Computed interface changes in a nanobody against Ribonuclease VapC

The target is Ribonuclease VapC from the DPANN group of archaea.

Target sequence: MILLDTDIFIDHLRNVKSALDFFESLQQRDDVFFSAITEAELIAGSENNDPEKKEVLLHFLFCWNKIEVTNPIAVLAGDLKRKYNFLLPDAIIAATALHNNMEILTRNLKDFKKIKGLIVKAPY

Starting nanobody sequence: QVQLVESGGGLVQPGGSLRLSCAASGFIFTYYVMNWYRQVPGQGLEWVTSIKNNGKTRYADSVKGRFTVSRDNPKSTVSLQMNSLKPEDTGVYYCMANGRDINAPRHWGQGTQVTVSS

This is the structural model for those sequences.
């Protein structure tokens, strides 16, 4: 099971070639996840003032598996933020991966590798 | 070529039921989320429901509890069971397919008319 960090989705939205190729490789998988906080981060983009663009983004995200920020995940994220001095969205993503025994795919290897017991890989 | 063909529309009394069907061809059906939209005359398109390849669904609040979407992946079909129909449900119902590439075009059917009237 893999958890995609927000930056991977941003690269796809920006038509970065390596992200396009990476997403193509995921077509057959049913074990690709993202956090609800990633949805919030993506929707916060100013382009989503256009309702049609927001609708397109939401339909695209529905193709993947969203994980809610549950009470145990929120508590763990708070602990990770305090211990490793993360921004809260990154702490939530790390907590989601730890709680669910997932690997994180991210371009931000440096920050996530600090967390003991977390498997972190760059997708490209 | 990609085709989505809706069927099952018609005239029904308030409180009645209809079952719409959408037959898909020309693409790998299990790669796509299938959606129903409707257009009420004089208004824009309204999202009604979506269903993933694994059967997970979402519904607009206005139809929740009354409409049920389903898909048959081997047959490349999606269906919409509409119960407890109201005059407000009148419109042209469109099938739409979107995939895991946000930049790829969405595929639309021609629509089927649903009229709920006494």

All structures and binding outcomes reported here are calculated, not measured, and only experiments could confirm them. Residues are numbered sequentially along each chain.

The first variant carries two mutations relative to the parent sequence, here the starting nanobody: valine 33 to methionine in CDR1 and asparagine 103 to leucine in CDR3. It is predicted to weaken binding by a large margin, so the parent sequence stands. Val33 packs on the target's Phe62 and Cys63, and Met33 adds His59. Asn103 hydrogen-bonds to the target's Asn15, whereas Leu103 packs on Leu20 instead. Nearby, the binder's Tyr37 and Asn98 lose hydrogen bonds to His59. The lost polar contacts probably outweigh the added packing, though the two mutations cannot be separated.

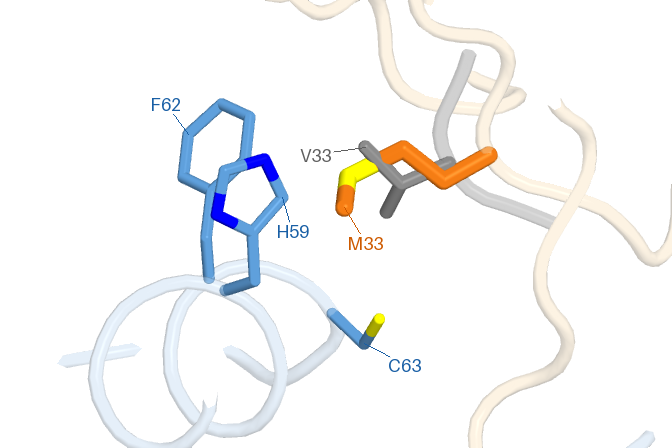
Close-up of valine 33 to methionine, with the old side chain in gray, the new one in orange and the target's His59, Phe62 and Cys63 in blue. Dashes in these pictures mark polar contacts in a single prediction; the text goes by what most predictions agree on, which may be fewer bonds.

The next variant combines arginine 58 to leucine in CDR2 with isoleucine 102 to leucine in CDR3. It is inferior by the score, and neither mutation is kept. Both Arg58 and Leu58 pack on the target's Phe62, although the leucine removes a positive charge that sits near the target's Lys66. Ile102 packs on His12, Leu13, Val56, Leu57 and Phe60 and forms a backbone hydrogen bond to His12. Leu102 loses that bond and the contact with Leu57, which may account for part of the decline.

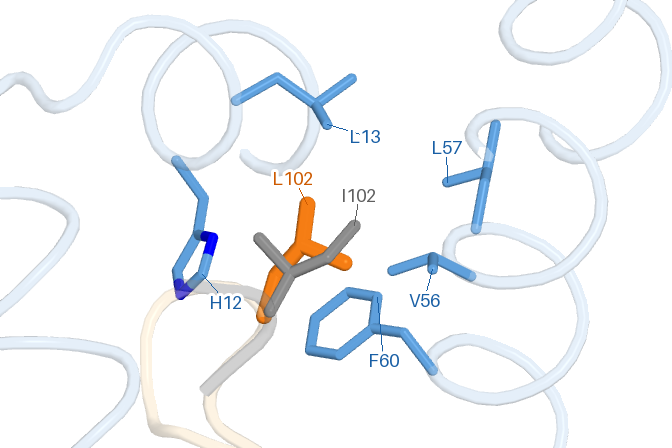
Close-up of isoleucine 102 to leucine, with the target's His12, Leu13, Val56, Leu57 and Phe60.

Two neighbours in CDR3 change together in the following variant: arginine 100 to lysine and isoleucine 102 to phenylalanine. The modelled interface improves, and both mutations pass into the new parent sequence. Arg100 hydrogen-bonds to the backbone of the target's Leu26, Gln27, Arg29 and Cys63. Lys100 keeps only the bonds to Gln27 and Arg29, but packs on Gln27 as well as on Cys63 and Trp64. Phe102 retains the backbone bond to His12 and packs on Leu13, Val56, Leu57 and Phe60. The larger, aromatic side chain plausibly suits this greasy patch, but the gain belongs to the pair.

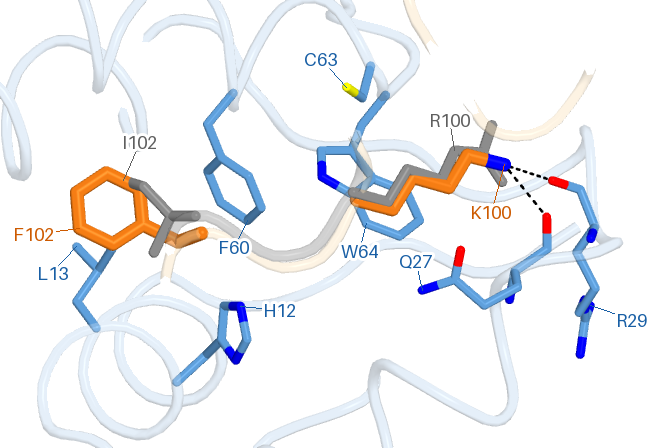
Close-up of arginine 100 to lysine and isoleucine 102 to phenylalanine, with the target's His12, Leu13, Gln27, Arg29, Phe60, Cys63 and Trp64.

Tyrosine 31 to histidine in CDR1 is then tested with asparagine 53 to glutamate in CDR2. This variant is expected to be a weaker binder than the parent sequence, which is retained. Tyr31 packs on the target's Gln27 and Gln28 and hydrogen-bonds to Gln28; His31 keeps the bond but loses the packing. Asn53 hydrogen-bonds to the target's Asp30, while Glu53 makes no steady contact. Placing a negative charge near an aspartate is probably unfavorable.

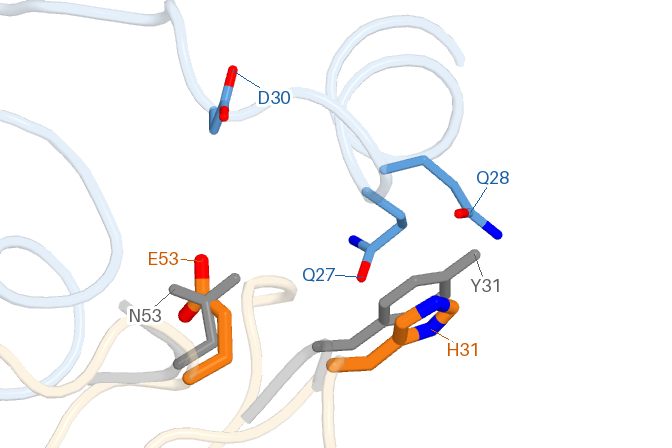
Close-up of tyrosine 31 to histidine and asparagine 53 to glutamate, with the target's Gln27, Gln28 and Asp30.

Threonine 57 to leucine in CDR2 and phenylalanine 102 to glutamate in CDR3 make up the next variant. Together they are predicted to be very harmful, and the parent sequence is unchanged. Thr57 makes only glancing contact with the target's Phe62, whereas Phe102 sits against Leu13, Val56, Leu57 and Phe60. The model does not place either new side chain reliably, so their contacts cannot be read. A charged glutamate is nevertheless a poor chemical match for the hydrophobic surroundings of Phe102, which is a likely reason for the drop.

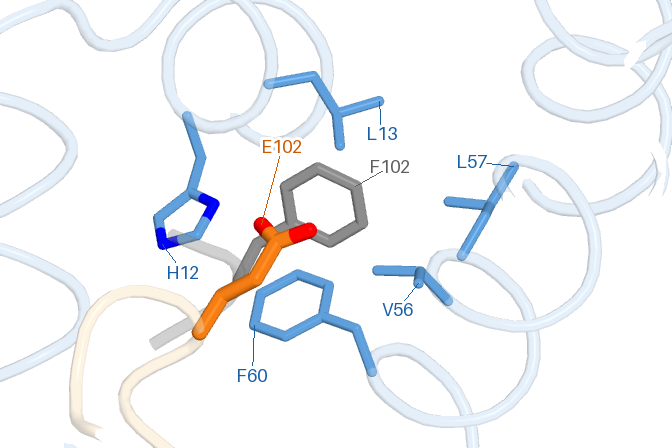
Close-up of phenylalanine 102 to glutamate, with the target's His12, Leu13, Val56, Leu57 and Phe60.

The next pair is lysine 52 to asparagine in CDR2 and asparagine 103 to phenylalanine in CDR3. This variant is superior by the score and becomes the parent sequence. Lys52 packs on the target's Phe62 and hydrogen-bonds to Asn65 and to the backbone of Trp64. Asn52 still packs on Phe62 but bonds to that residue's backbone, while the binder's Asn54 takes up a bond to Asn65. Asn103 gives up hydrogen bonds to Asn15 and the His12 backbone; in its place, Phe103 packs on His12, Leu13, Asn15 and Leu20. That broader packing is a plausible source of the gain, although the contribution of Asn52 is not isolated.

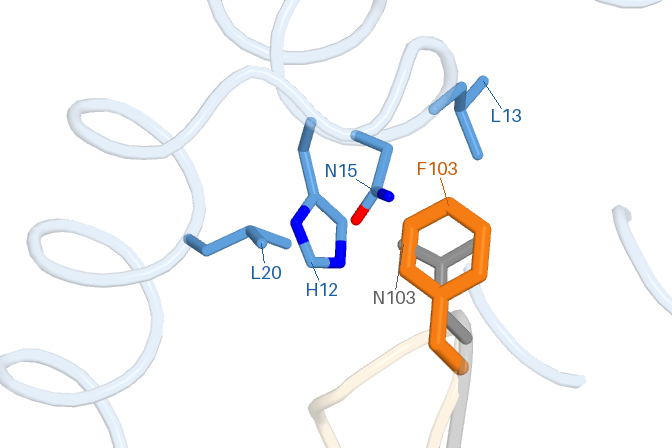
Close-up of asparagine 103 to phenylalanine, with the target's His12, Leu13, Asn15 and Leu20.

Tyrosine 31 to arginine in CDR1 accompanies lysine 56 to serine in CDR2 in another variant. The modelled interface deteriorates, and both changes are dropped. Tyr31 packs on the target's Gln27 and Gln28, but Arg31 reaches only Gln27. Lys56 and Ser56 both pack on Phe62, and the binder's Arg58 loses its hydrogen bond to His59. Replacing a flat aromatic ring with a flexible charged chain may weaken the contact with the glutamines.

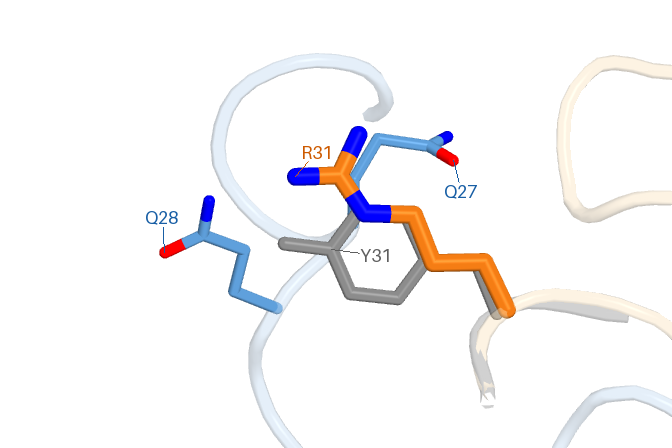
Close-up of tyrosine 31 to arginine, with the target's Gln27 and Gln28.

Next come asparagine 52 to threonine in CDR2 and lysine 100 to leucine in CDR3. The pair is predicted to weaken binding greatly, leaving the parent sequence in place. Thr52 packs on the target's Phe62 but loses Asn52's hydrogen bond to that residue's backbone. Leu100 preserves packing on Gln27, Cys63 and Trp64 and gains a backbone bond to Trp64, yet it cannot replace the side-chain bonds from Lys100 to the backbone of Gln27 and Arg29. The loss of that polar group is a likely part of the problem.

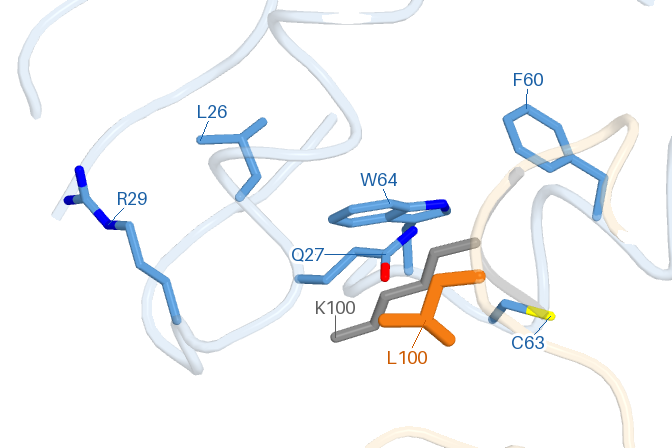
Close-up of lysine 100 to leucine, with the target's Leu26, Gln27, Arg29, Phe60, Cys63 and Trp64.

Lysine 100 to leucine appears again, now with tyrosine 31 to serine in CDR1. This variant too is expected to be a much weaker binder, and the parent sequence remains. Ser31 exchanges Tyr31's packing on the target's Gln27 and Gln28 for a hydrogen bond to the Gln28 backbone. Leu100 packs on Gln27 and Trp64 but loses contact with Cys63 and both side-chain hydrogen bonds. Serine is too small to replace the tyrosine ring, which may add to the cost of losing the lysine.

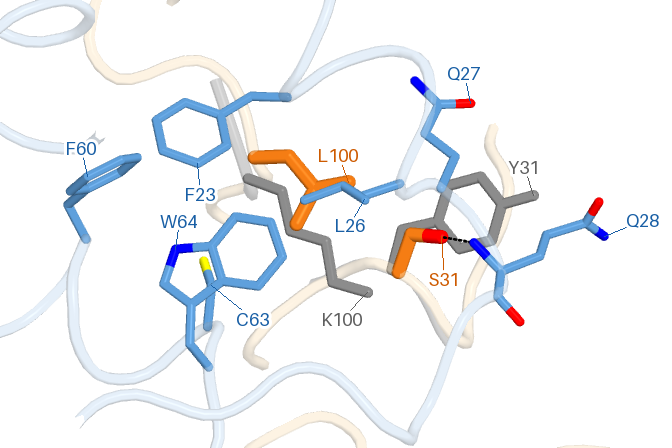
Close-up of tyrosine 31 to serine and lysine 100 to leucine, with the target's Phe23, Leu26, Gln27, Gln28, Phe60, Cys63 and Trp64.

Arginine 58 to methionine in CDR2 is paired with asparagine 98 to threonine in CDR3. The combination is predicted to be severely harmful and is not adopted. Arg58 packs on the target's Phe62 and hydrogen-bonds to His59; Met58 keeps only the packing. Asn98 packs on His59 and bonds to its backbone, but Thr98 merely grazes His59 and Cys63. The shared loss of polar contacts around His59 probably matters, with no way to divide the effect between the two positions.

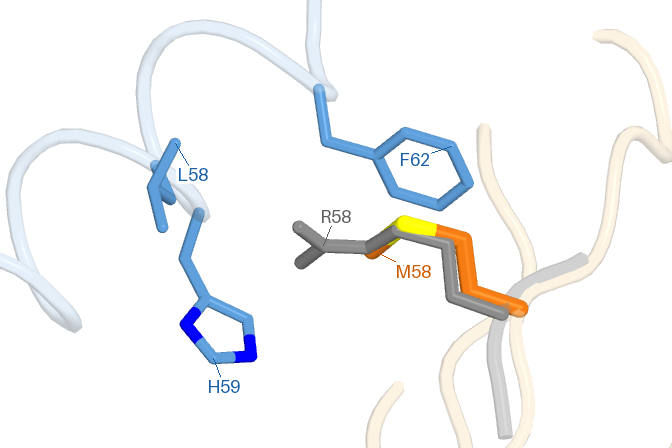
Close-up of arginine 58 to methionine, with the target's Leu58, His59 and Phe62.

Asparagine 52 to arginine in CDR2 and phenylalanine 102 to isoleucine in CDR3 form the next variant. By the score it is far inferior to the parent sequence, which is kept. The direct contacts do not explain this. Arg52 gains contacts with the target's Cys63, Trp64 and Asn65, and Ile102 retains the backbone bond to His12 while packing on the same residues as Phe102, plus Leu57. Elsewhere, the binder's Asn54 loses its bond to Asn65 and Arg58 its bond to His59.

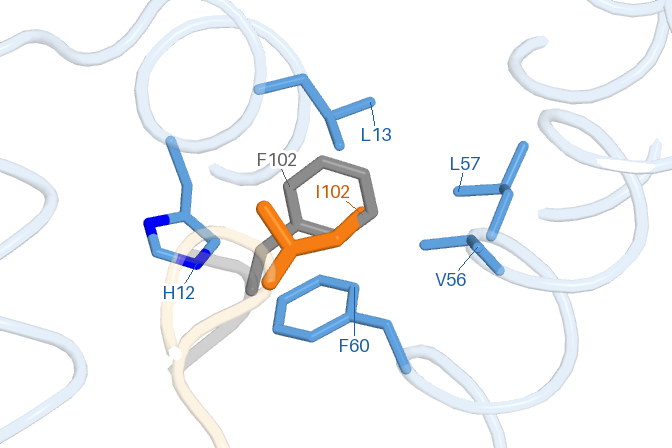
Close-up of phenylalanine 102 to isoleucine, with the target's His12, Leu13, Val56, Leu57 and Phe60.

Serine 50 to isoleucine in CDR2 is combined with lysine 100 to isoleucine in CDR3. The modelled interface deteriorates sharply, so neither mutation is carried forward. Ile50 packs on the target's His59 as well as on Phe62, the only residue packed by Ser50. Ile100 still packs on Gln27, Cys63 and Trp64, but the lysine's hydrogen bonds to the backbone of Gln27 and Arg29 disappear. Here again, a purely hydrophobic side chain cannot supply that polar contact, a likely contributor to the loss.

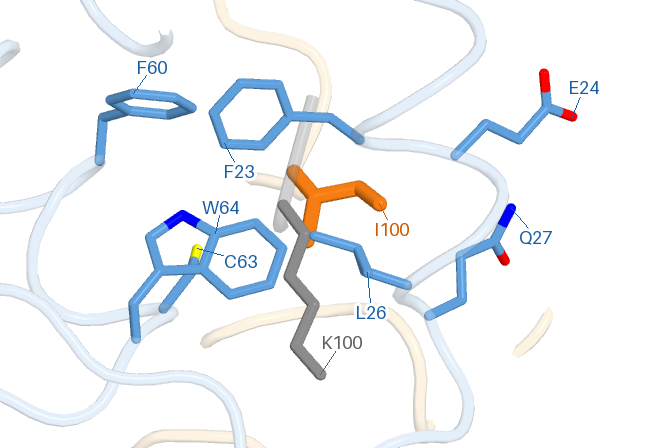
Close-up of lysine 100 to isoleucine, with the target's Phe23, Glu24, Leu26, Gln27, Phe60, Cys63 and Trp64.

The following variant joins asparagine 35 to leucine in CDR1 with glycine 99 to threonine in CDR3. It is predicted to weaken binding by a wide margin, and the parent sequence is unaltered. Asn35 hydrogen-bonds to the target's His59, while Leu35 can only pack on it. Gly99 and Thr99 both make slight contacts, with threonine also touching Gln27. The binder's Tyr37 loses its contacts with Glu55, and Asn98 loses its bond to the His59 backbone. Trading a polar side chain for a greasy one beside His59 is a plausible cause.

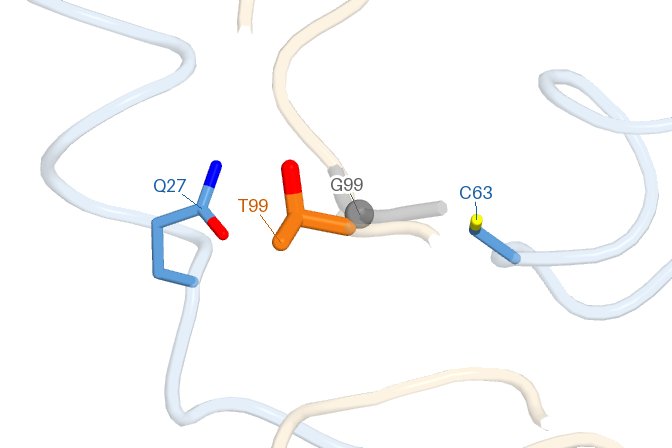
Close-up of glycine 99 to threonine, with the target's Gln27 and Cys63.

Arginine 58 to glutamine in CDR2 and aspartate 101 to leucine in CDR3 are introduced together. This variant is expected to be a stronger binder, and both mutations enter the parent sequence. Gln58 keeps the packing on the target's Phe62 but gives up Arg58's bond to His59. Asp101 only skims His12, Gln27 and Phe60, whereas Leu101 packs on Leu20, Phe23, Glu24 and Gln27. Exchanging an acidic side chain for a hydrophobic one probably suits Leu20 and Phe23, though the glutamine may also contribute.

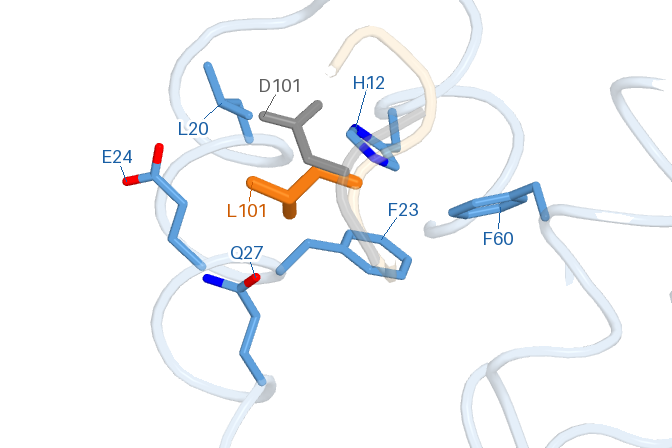
Close-up of aspartate 101 to leucine, with the target's His12, Leu20, Phe23, Glu24, Gln27 and Phe60.

Phenylalanine 102 to tyrosine is then combined with arginine 106 to methionine, both in CDR3. The pair is predicted to be essentially harmless, with no clear change in binding, and the parent sequence is retained. Tyr102 keeps the backbone bond to the target's His12 and most of the packing, losing only Leu57. Arg106 forms a salt bridge with Glu55; Met106 instead packs on Val56 and His59. That new packing may offset the lost charge pair.

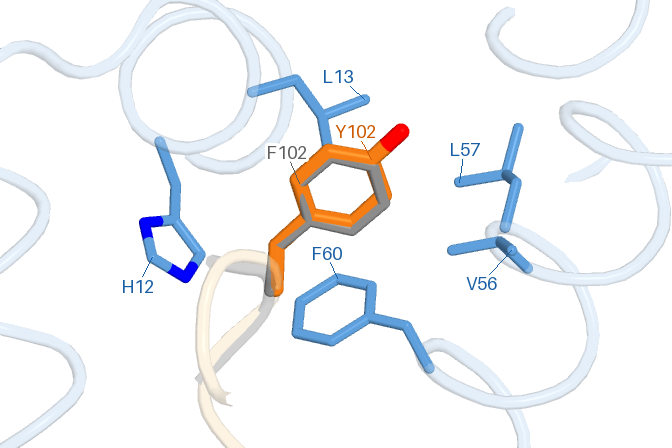
Close-up of phenylalanine 102 to tyrosine, with the target's His12, Leu13, Val56, Leu57 and Phe60.

Asparagine 54 to isoleucine in CDR2 joins glycine 99 to asparagine in CDR3. The pair is predicted to be harmful, and the parent sequence stays as it is. Asn54 hydrogen-bonds to the target's Asn65, but Ile54 packs on Asp30. Asn99, like Gly99, makes only light contacts, while the binder's Asn53 loses a bond to the Cys63 backbone. A hydrophobic side chain against a charged aspartate is a poor exchange for a polar pairing, which may explain the decline.

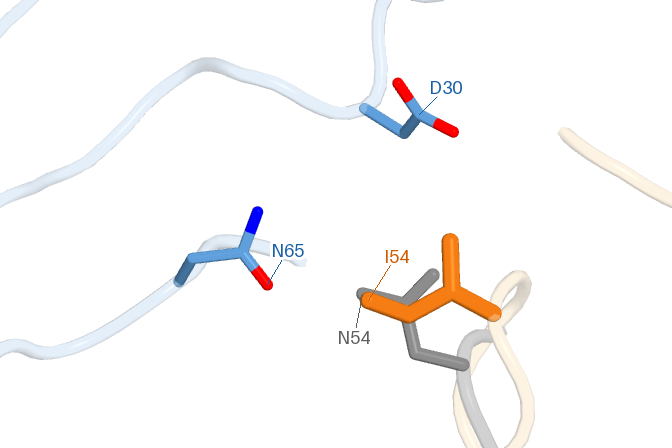
Close-up of asparagine 54 to isoleucine, with the target's Asp30 and Asn65.

Leucine 101 to arginine and phenylalanine 102 to histidine alter adjacent CDR3 positions. This variant is far inferior by the score, and both mutations are rejected. Arg101 forms a salt bridge with the target's Glu24 but loses Leu101's packing on Leu20, Phe23 and Gln27. His102 keeps its backbone bond to His12 and packs on Leu13, Val56 and Phe60, losing His12 and Leu57 as packing partners. The new charge pair apparently does not compensate for the reduced hydrophobic contact.

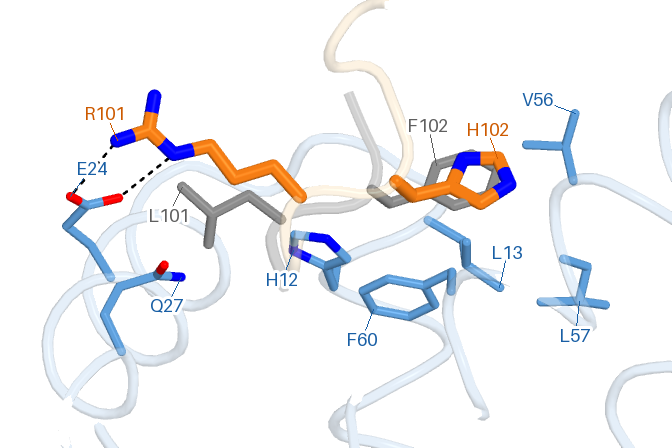
Close-up of leucine 101 to arginine and phenylalanine 102 to histidine, with the target's His12, Leu13, Glu24, Gln27, Val56, Leu57 and Phe60.

Tyrosine 31 to arginine in CDR1 returns in a variant with phenylalanine 102 to isoleucine in CDR3. Binding is predicted to weaken, and the parent sequence is not replaced. The listed contacts offer no explanation: Arg31 packs on the target's Gln27 and Gln28 as Tyr31 does, and Ile102 retains both the backbone bond to His12 and all of Phe102's packing partners. The loss of two aromatic rings is one possible factor.

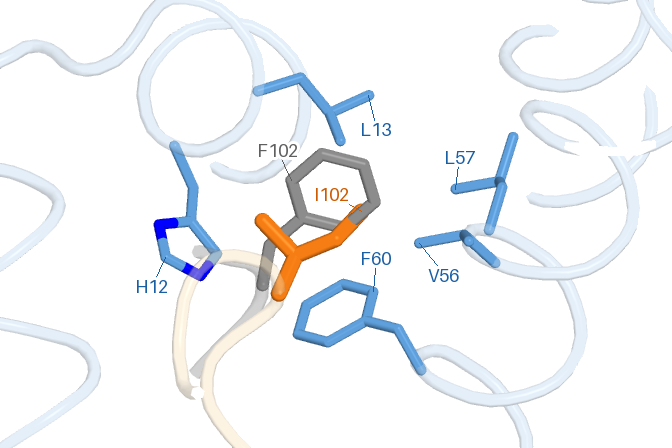
Close-up of phenylalanine 102 to isoleucine, with the target's His12, Leu13, Val56, Leu57 and Phe60.

The overall best design is therefore the parent sequence containing Asn52, Gln58, Lys100, Leu101, Phe102 and Phe103. It is predicted to be a far stronger binder than the starting nanobody.

Final nanobody sequence: QVQLVESGGGLVQPGGSLRLSCAASGFIFTYYVMNWYRQVPGQGLEWVTSINNNGKTQYADSVKGRFTVSRDNPKSTVSLQMNSLKPEDTGVYYCMANGKLFFAPRHWGQGTQVTVSS

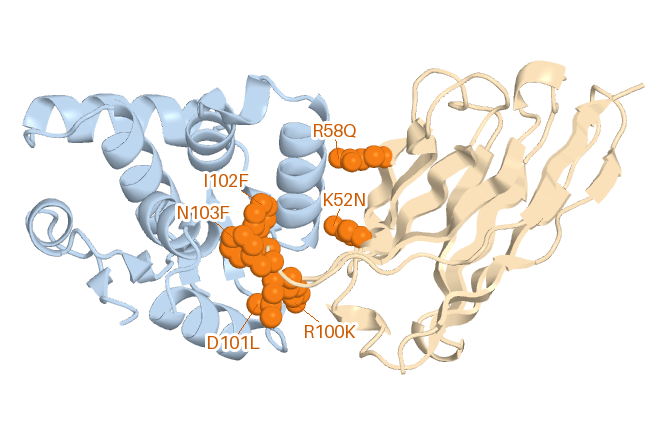
The whole final complex, with the target in pale blue, the binder in pale orange and the side chains that differ from the start as orange spheres.

For this target, the predictions favor a CDR3 that pairs hydrophobic packing with a well-placed polar contact. Position 102 lies against the target's His12, Leu13, Val56, Leu57 and Phe60, where phenylalanine is favored and tyrosine appears tolerated. Glutamate, histidine and isoleucine all occur in losing variants when they replace it. Leucine at 101 and phenylalanine at 103 extend the packing toward Leu20 and Leu13, respectively; arginine at 101 is best avoided despite its salt bridge. Lysine at 100 combines packing with hydrogen bonds to the backbone of Gln27 and Arg29, and every variant that replaces it with leucine or isoleucine fares far worse.

Elsewhere, the predictions favor tyrosine at 31 against Gln27 and Gln28, and polar asparagines at 35 and 98 around His59. Asparagine also appears suitable at 52, near Phe62, and at 54, facing Asn65. At 58, glutamine occurs in an improved design, while leucine and methionine occur in weaker ones. The salt bridge from Arg106 to Glu55 may be replaceable by packing. Because every variant changes two positions, these preferences remain provisional; the case is firmest where different pairings agree, as at positions 31, 100 and 102. More contacts alone are not a reliable guide, as arginine at 52 shows.